# Binding a strand edge and its neighbouring helix on ThiD

An exposed β-strand edge poses a particular chemical problem. Its backbone offers hydrogen bonds, but water already satisfies them, so a binder must replace that water with well-aligned partners while fitting its side chains to the surface alongside. Here the target is the hydroxymethylpyrimidine phosphate kinase ThiD from Bacillales, possibly only one domain of it, and the binder is an 87-residue miniprotein. All structures and changes in binding described below are computed, and none has been measured.

Target sequence: MSLKKVLTIAGSDTSGGAGIQADLKTFQELGVYGMTALTTVVTMDPKNHWHHEVFPQPVELVEKQLETILSVGIDAMKTGMLGTVEIIELSARKIDEHKLDRVVIDCNGM

Starting binder: QRRIRRRRRLSVTADDNAGPALALLRLAARMAQEIGEELGDDEKIVSVTVIYRRDDGTIDAVVVARTNKGNVWIFAFTVDADDLRRQ

Modelled complex:
Amino acid sequence: MSLKKVLTIAGSDTSGGAGIQADLKTFQELGVYGMTALTTVVTMDPKNHWHHEVFPQPVELVEKQLETILSVGIDAMKTGMLGTVEIIELSARKIDEHKLDRVVIDCNGM
Amino acid sequence: QRRIRRRRRLSVTADDNAGPALALLRLAARMAQEIGEELGDDEKIVSVTVIYRRDDGTIDAVVVARTNKGNVWIFAFTVDADDLRRQ
């Protein structure tokens, strides 16, 4: 039985309710093998009305994660929070370079 | 909730080195901007999702834009990947 491999390019939501955390939970429920390329770390300050702070990763670190995952091969991918235009464009280039054919890109909202 | 569907073949202009995925993202951003300009002052686009499947030189794409009021705009189209990539 061959497991489908799915990539999410997204931020880490330390609350577990969104980001790669929510994506991995969803992948687990759907019975697919999830892999993550981390773009940002998102925190929420409980002492300041749960204000979100976003800490982007360097684009070259995101690229290294993508190259690791894409060398294995994937069956589908999605994006969540990409953080910066630079990371958005990197993601698009990798989709095109690897000729990925099942893609969901969420440009806003997390 | 209101859905608006438009099906058409689109011609997309992009920079010379943009591949299909980047061109689609730029198209989606332009579509979201145009929708946003038509919204009332208290309604904004809060999410844009591009779903695509590439098959043998064509791309079937759906762009879904959602607002803070729960309204949804859906555009579905089919394009030749070479038209997107080479522009």
């Amino acid at each position: 039985m061959s497991l489908k491999k799915v990539l999410t390019i997204a931020g880490s939501d330390t609350s577990g309710g969104a980001g790669i955390q929510a994506d991995l939970k969803t992948f687990q429920e759907l019975g697919v093998y999830g892999m993550t390329a981390l773009t940002t770390v998102v925190t929420m300050d409980p002492k300041n009305h749960w204000h979100h702070e976003v800490f982007p990763q360097p684009v070259e670190l995101v690229e290294k994660q993508l190259e690791t995952i894409l060398s294995v091969g994937i069956d589908a991918m999605k994006t969540g929070m990409l953080g910066t235009v630079e990371i958005i464009e990197l993601s698009a280039r990798k989709i095109d370079e690897h000729k990925l054919d099942r893609v969901v890109i969420d440009c806003n909202g997390m | 909730q209101r859905r608006i569907r438009r099906r058409r073949r689109l011609s997309v202009t992009a920079d010379d080195n943009a591949g299909p995925a980047l061109a689609l993202l730029r198209l989606a951003a332009r579509m979201a901007q145009e929708i946003g300009e038509e919204l009332g002052d208290d309604e904004k686009i809060v999410s844009v999702t591009v779903i695509y499947r590439r098959d043998d030189g064509t791309i079937d794409a759906v762009v879904v834009a959602r607002t803070n009021k729960g309204n949804v705009w859906i555009f579905a189209f089919t394009v030749d990947a070479d038209d997107l990539r080479r522009q």

The starting binder lays its first strand along the target's, pairing Val48, Val50, Tyr52 and Arg54 with the backbone of the target's Cys107, Ile105, Val103 and Asp101, respectively. Its first helix meets the target's helix at Ala92, Ile95 and Asp96. Mutations are always in the binder, and residues numbered 88 or higher always belong to the target. Each trial is made from, and compared with, the template, meaning the best design so far.

## The scaffold, the paired strand and the start of the helix

Trial 1 makes Phe77→Trp, and predicted affinity falls. This position, in the binder's third strand, has no lasting contact with the target as either residue. The backbone of Leu22 gains a hydrogen bond to Asp96, but the contacts do not explain the loss. The starting design remains the template.

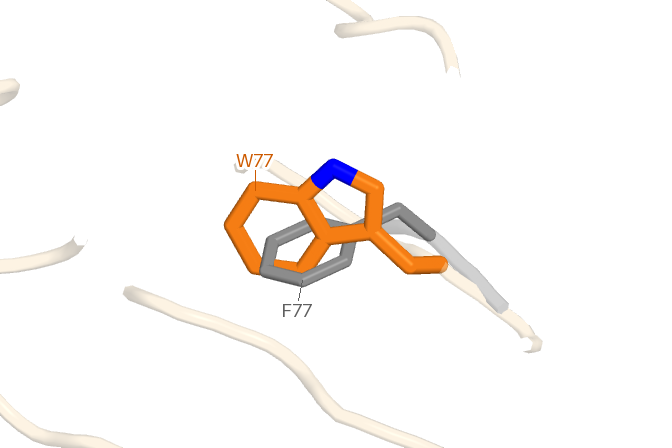
Phe77→Trp, with no target residue near enough to draw; close-ups show the old side chain in gray, the new in orange and target residues in blue. Only one of the repeated predictions is pictured each time, with dashes for its possible hydrogen bonds; the text goes by what most predictions agree on, which may be fewer bonds.

Trial 2 combines Pro20→Asn, Val48→Ile and Tyr52→Phe, and predicted affinity falls sharply. In the template, Pro20 rests against Asp96, Val48 pairs with Cys107, and Tyr52 lies against Ile95 and Val103. The variant cannot be placed reliably on the target. Two of these mutations look conservative, but blame cannot be divided among the three.

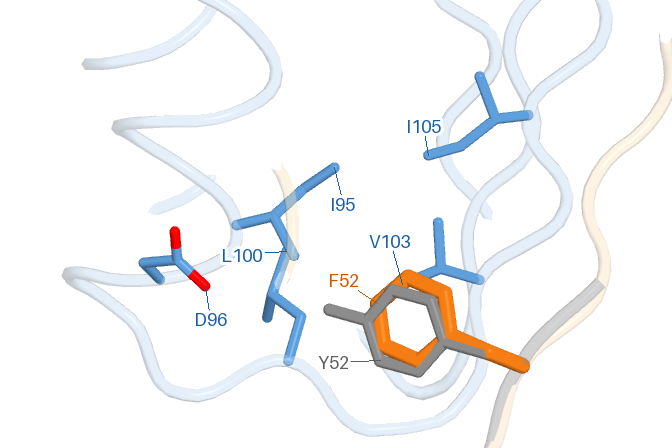
Tyr52→Phe beside target residues Ile95, Asp96, Leu100, Val103 and Ile105.

With Ala21→Asn, Leu22→Ile and Arg53→Trp, trial 3 brings a large fall in predicted affinity. Ala21 had nestled against Ala92 and Ile95, Leu22 had touched Ala92, and Arg53 had sat near the like-charged Arg102. No dependable binding mode emerges, so any benefit from removing that repulsion is hidden.

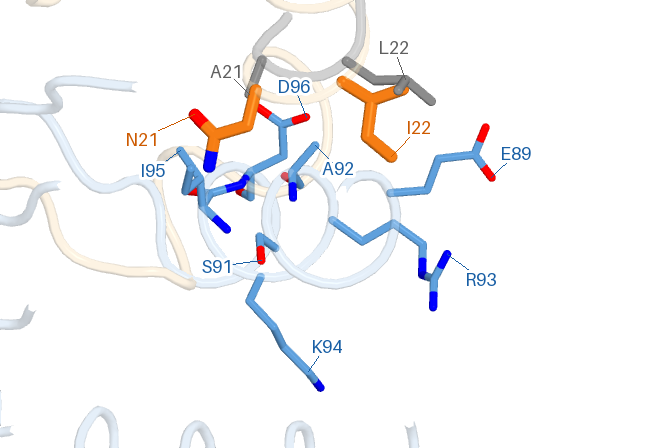
Ala21→Asn and Leu22→Ile facing the target's helix around Ala92, Ile95 and Asp96.

Trial 4 tests Ala21→Gly alone, and predicted affinity falls steeply. The alanine methyl touches Ala92 and Ile95, while its backbone hydrogen-bonds to Asp96. With glycine, the binder's position becomes uncertain. Glycine both removes the methyl and loosens a helix, and either effect could contribute.

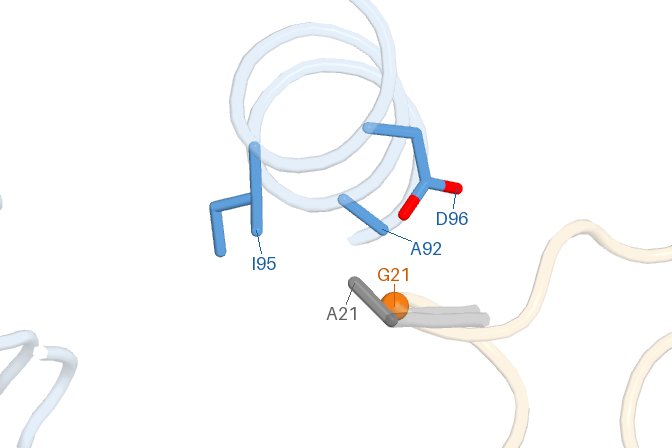
Ala21→Gly near the target's Ala92, Ile95 and Asp96.

In trial 5, Gly19→Tyr, Ser47→Glu and Val48→Arg send predicted affinity far down. Gly19, in the loop before the helix, only grazes Asp96, and Ser47 only grazes Asn108, whereas Val48 is part of the strand pairing. The variant has no well-defined docking, and whether the added bulk or the new charges are responsible is unresolved.

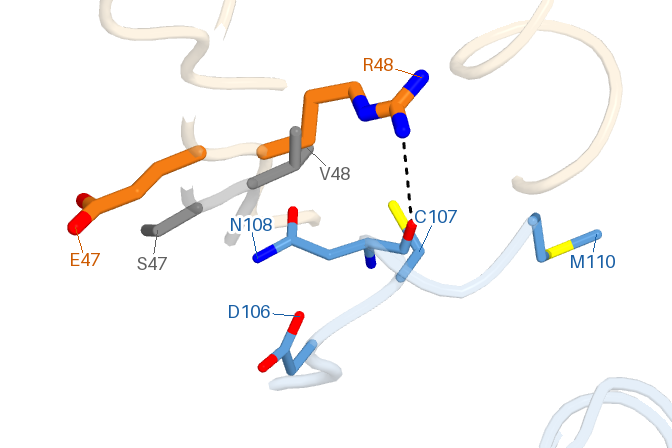
Val48→Arg and Ser47→Glu beside the target's Asp106, Cys107, Asn108 and Met110.

Trial 6 makes only Tyr52→Arg, and predicted affinity falls heavily. The tyrosine covers Ile95 and Val103 and shares backbone hydrogen bonding with the latter. Although arginine has the same backbone groups, no convincing complex forms in the model. A charged side chain probably suits this nonpolar patch poorly.

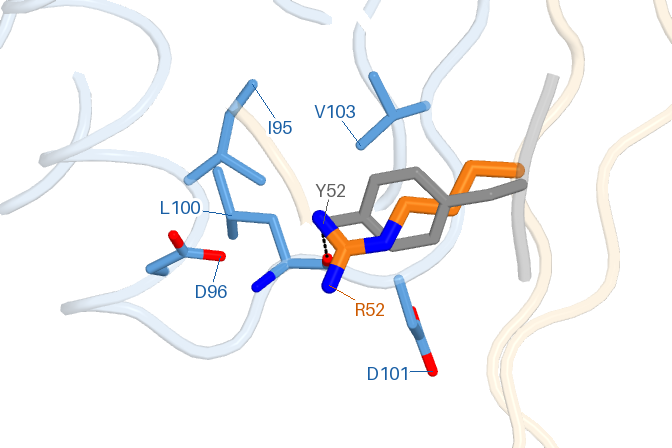
Tyr52→Arg among target residues Ile95, Asp96, Leu100, Asp101 and Val103.

Pro20→Lys, Val46→Leu and Tyr52→Trp make up trial 7, where predicted affinity again falls a long way. These mutations alter the contact with Asp96, a glancing one with Asn108, and the cover over Ile95 and Val103. The resulting arrangement is too uncertain to interpret, and the starting design is still the template.

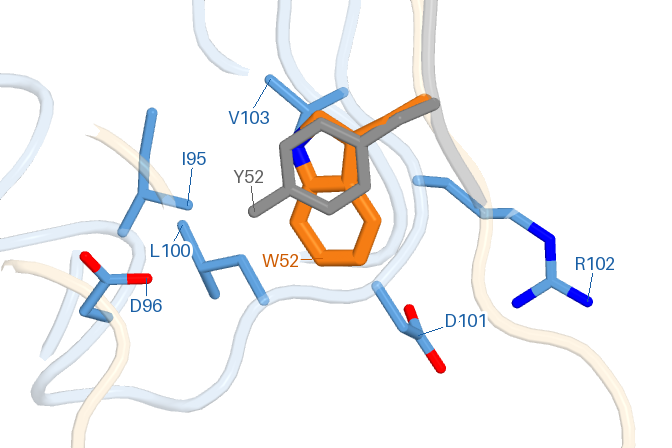
Tyr52→Trp near the target's Ile95, Leu100 and Val103.

## The helix face and its surroundings

Trial 8 makes Leu25→Ile, and predicted affinity rises. Leucine, in the binder's first helix, touches only Ile105, while isoleucine also reaches Ile88 and Met110. Val48 gains a backbone hydrogen bond to Asn108 as well. Because the two side chains are isomers, the gain probably comes from a shape that better fits this hydrophobic surface. Ile25 enters the template.

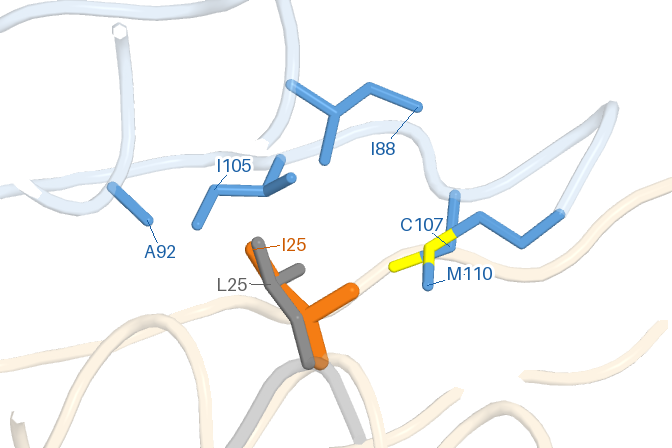
Leu25→Ile with the target's Ile88, Ala92, Ile105, Cys107 and Met110.

After Leu22→Val, Arg26→Lys and Arg53→Phe in trial 9, predicted affinity falls. Val22 keeps the contact with Ala92 and adds a backbone hydrogen bond to Asp96, but loses leucine's contact with Glu89. Lys26 lacks the salt bridge that Arg26 makes with Glu89 in this template. Phe53 lies against Arg102, replacing a repulsion. The losses around Glu89 may outweigh the gains, though no mutation is isolated, and none is kept.

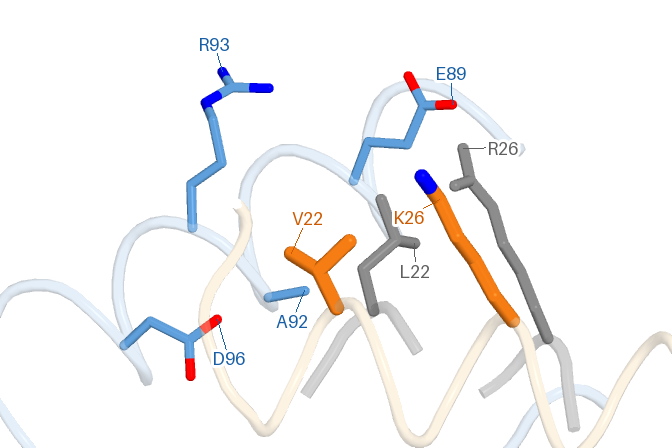
Leu22→Val and Arg26→Lys opposite the target's Glu89, Ala92, Arg93 and Asp96.

Trial 10 joins Ala28→Tyr, Val46→Asn and Tyr52→Met, and the fall in predicted affinity is large. Ala28 has no persistent target contact, Val46 brushes Asn108, and Tyr52 sits over Ile95 and Val103. The variant finds no trustworthy placement, which could reflect a disturbed binder fold as easily as a disturbed interface.

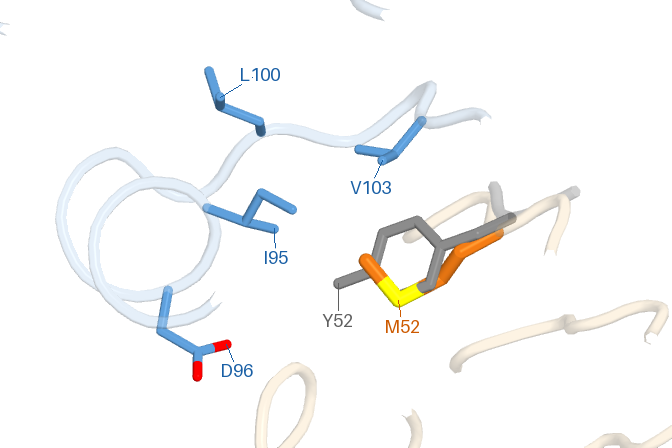
Tyr52→Met beside the target's Ile95, Asp96, Leu100 and Val103.

In trial 11, Val12→Pro, Ile25→Met and Val50→Leu are made together, and predicted affinity rises. Loop position 12 stays clear of the target. Met25 retains Ile105 and Met110 and exchanges Ile88 for Cys107. Leu50 keeps the backbone pairing with Ile105 and adds side-chain contact with it. Fuller burial of Ile105 is a plausible explanation, but the credit belongs to the set. The salt bridge from Arg26 to Glu89 disappears, so it is evidently dispensable here. All three mutations enter the template.

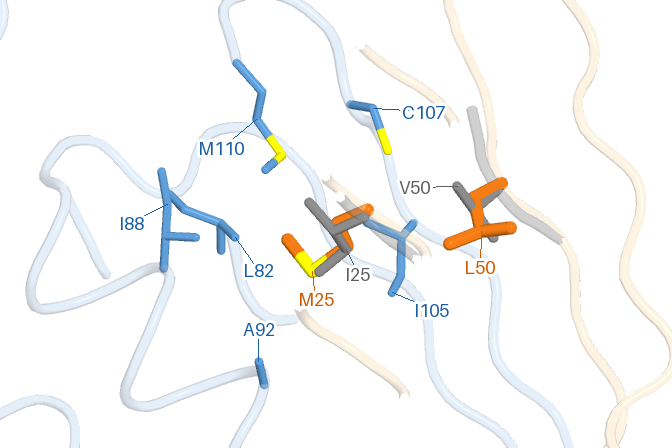
Ile25→Met and Val50→Leu around the target's Ile88, Ile105, Cys107 and Met110.

Trial 12, Ile4→Val, leaves predicted affinity essentially unchanged. Neither side chain at this loop position engages the target, so trimming a carbon has little to disturb. The template keeps Ile4.

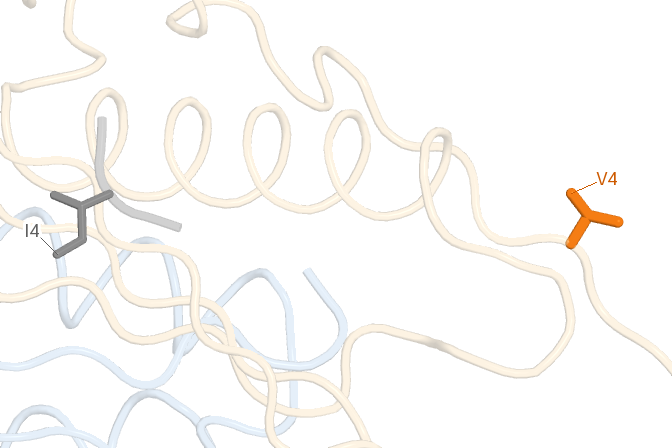
Ile4→Val, with no target residue near enough to draw.

Trial 13 makes Leu50→Ala, and predicted affinity falls sharply. The backbone pairing with Ile105 survives, but the side-chain contact is gone, and a new contact between Met25 and Ala92 does not compensate. This comparison separates the two jobs of a strand residue: hydrogen bonds set the register, while the side chain appears to supply important hydrophobic burial. Leu50 stays.

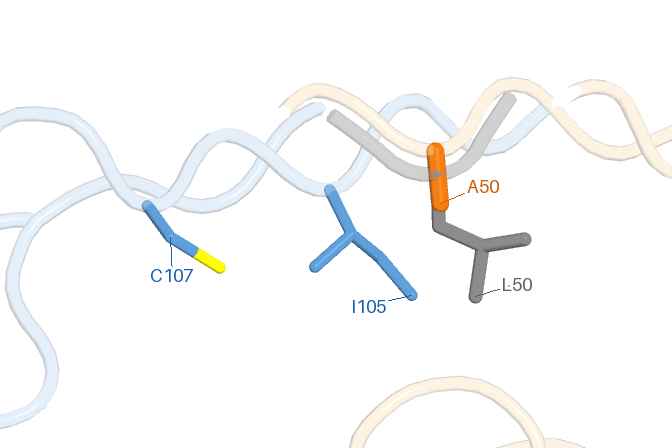
Leu50→Ala next to the target's Ile105 and Cys107.

With Ala29→Leu in trial 14, predicted affinity rises. Both residues touch Met110 from the binder's helix, and the larger leucine presumably covers more of it. Met25 also gains contact with Ala92, and Val46 gains a backbone hydrogen bond to Asn108, suggesting that the wider interface settles a little differently. Leu29 joins the template.

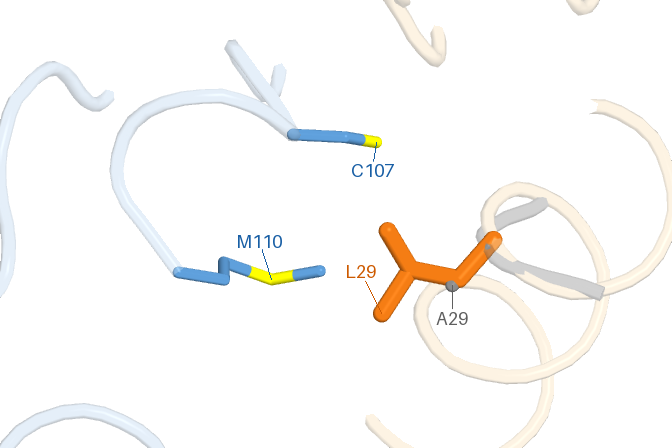
Ala29→Leu beside the target's Cys107 and Met110.

## Around the target's Asp96, Val103 and Ile105

Trial 15 makes Gly19→Pro, and predicted affinity falls steeply. Both residues merely skim Asp96. Leu29 gains contact with Cys107, while Val46 loses its hydrogen bond to Asn108. These small shifts hardly account for the result. The loop entering the helix may need a backbone shape that glycine permits and proline forbids, and the template keeps Gly19.

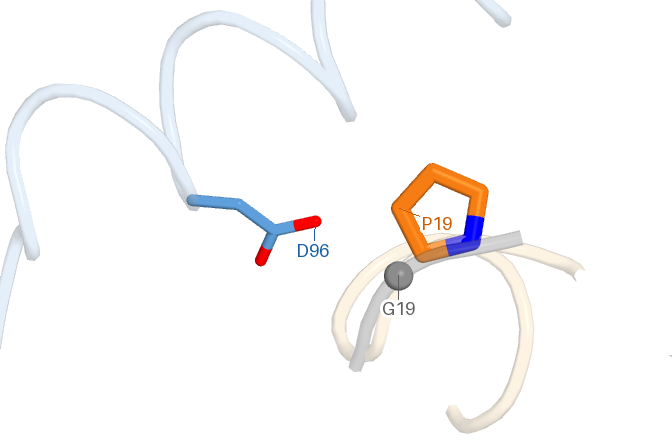
Gly19→Pro near the target's Asp96.

Trial 16 combines Ala21→Val, Leu50→Phe and Ile51→Trp, and predicted affinity falls far below the template's. Val21 keeps alanine's contacts and also presses against Asp96. Phe50 reaches Cys107 as well as Ile105, and Trp51 touches Val104 as isoleucine did. Elsewhere, Met25 gains Ile88 and Leu29 gains Cys107. More contact therefore need not mean a better fit. Crowding is a possible cause, but it cannot be assigned to any one mutation, and all are dropped.

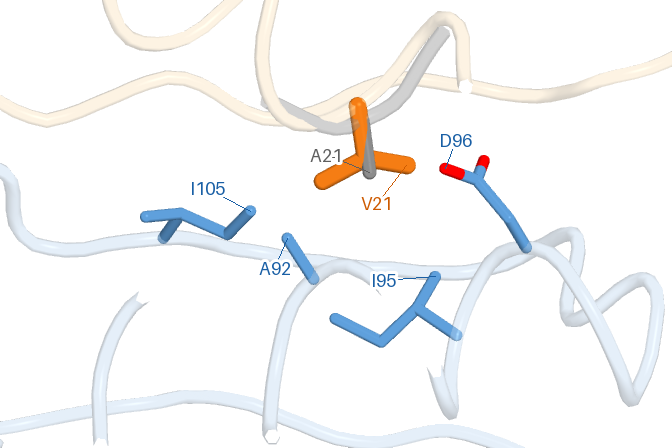
Ala21→Val with the target's Ala92, Ile95, Asp96 and Ile105.

Under Tyr52→Leu in trial 17, predicted affinity holds about level. In this template, Tyr52 pairs with and rests against Val103, and leucine does both too. Arg54 gains a salt bridge to Asp96 and a hydrogen bond to the Leu100 backbone, and moves away from the like-charged Lys99, while Met25 loses Ala92. An aromatic ring thus seems unnecessary at this stage, although the template retains Tyr52.

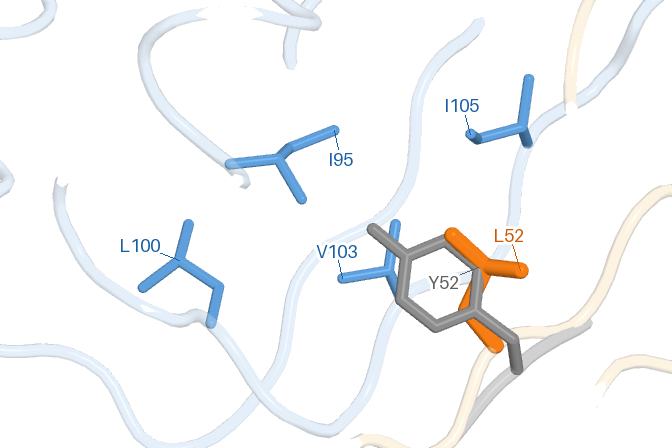
Tyr52→Leu among the target's Ile95, Leu100, Val103 and Ile105.

Trial 18 makes Leu50→His, and predicted affinity falls greatly. Where leucine paired with Ile105 and covered its side chain, histidine leaves the docking undetermined. Burying a polar ring here would probably strand its nitrogens without partners. Together with the alanine result, this suggests that position 50 needs both bulk and nonpolar character.

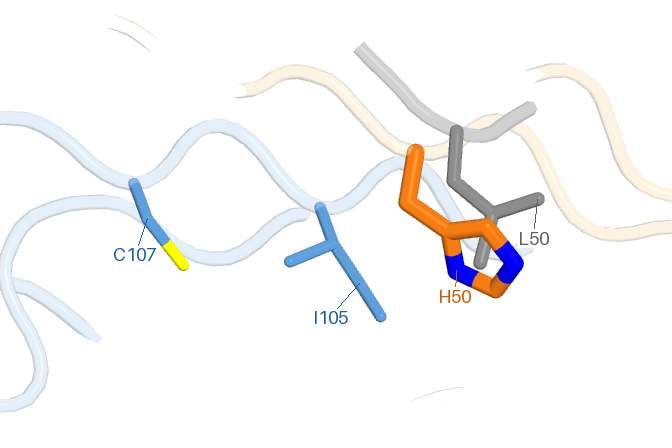
Leu50→His next to the target's Ile105 and Cys107.

Ala21→Glu, in trial 19, produces a large fall in predicted affinity. Alanine fits against Ala92 and Ile95 and hydrogen-bonds to Asp96 through its backbone, whereas the glutamate variant has no credible bound arrangement. A long, negative side chain is likely to be crowded here and repelled by Asp96. The template keeps Ala21.

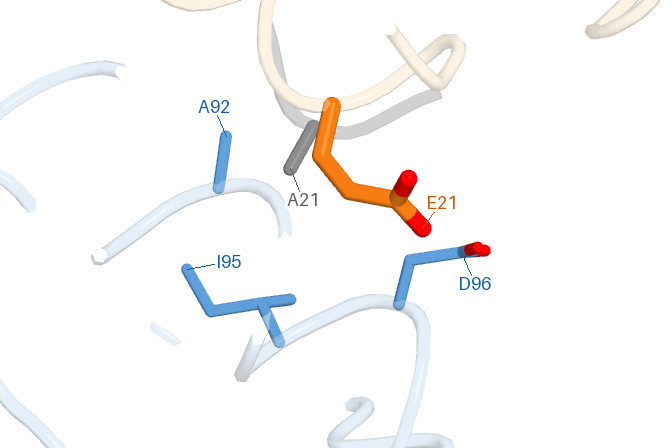
Ala21→Glu facing the target's Ala92, Ile95 and Asp96.

## The resulting complex

The best design is the template established in trial 14. It differs from the start by Val12→Pro, Leu25→Met, Ala29→Leu and Val50→Leu. Its predicted affinity is far higher than the starting binder's, and its interface is modelled with confidence.

Final binder: QRRIRRRRRLSPTADDNAGPALALMRLALRMAQEIGEELGDDEKIVSVTLIYRRDDGTIDAVVVARTNKGNVWIFAFTVDADDLRRQ

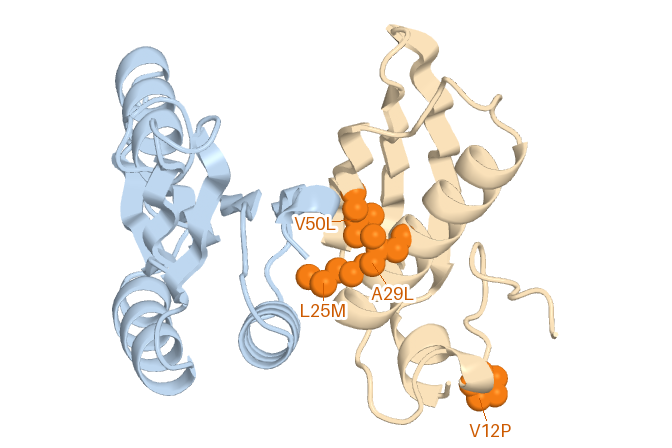
The whole final complex, with the target in pale blue, the binder in pale orange and the side chains that differ from the start as orange spheres.

## What this target wants from a binder

The predictions favor a binder strand that pairs through positions 48, 50, 52 and 54 with the target's edge from Cys107 to Asp101, backed by nonpolar side chains over Ile105, Cys107 and Met110. Leucine suits position 50, where alanine and histidine fare badly. On the binder's helix, leucine is preferred to alanine at 29. At 25, isoleucine improves on leucine, and methionine serves in the best design, though it is never tested alone. Position 52 accepts tyrosine or, in the later template, leucine over Val103.

Near the target's helix, the predictions favor a small, close fit: alanine at binder position 21, against Ala92 and Ile95 with its backbone bonded to Asp96, and glycine at 19. They argue against glycine or glutamate at 21, proline at 19, arginine at 52 and tryptophan at 77. Extra bulk or an extra salt bridge is no guarantee of higher predicted affinity, and the modelled gains come with well-shaped hydrophobic side chains beside an intact strand pairing.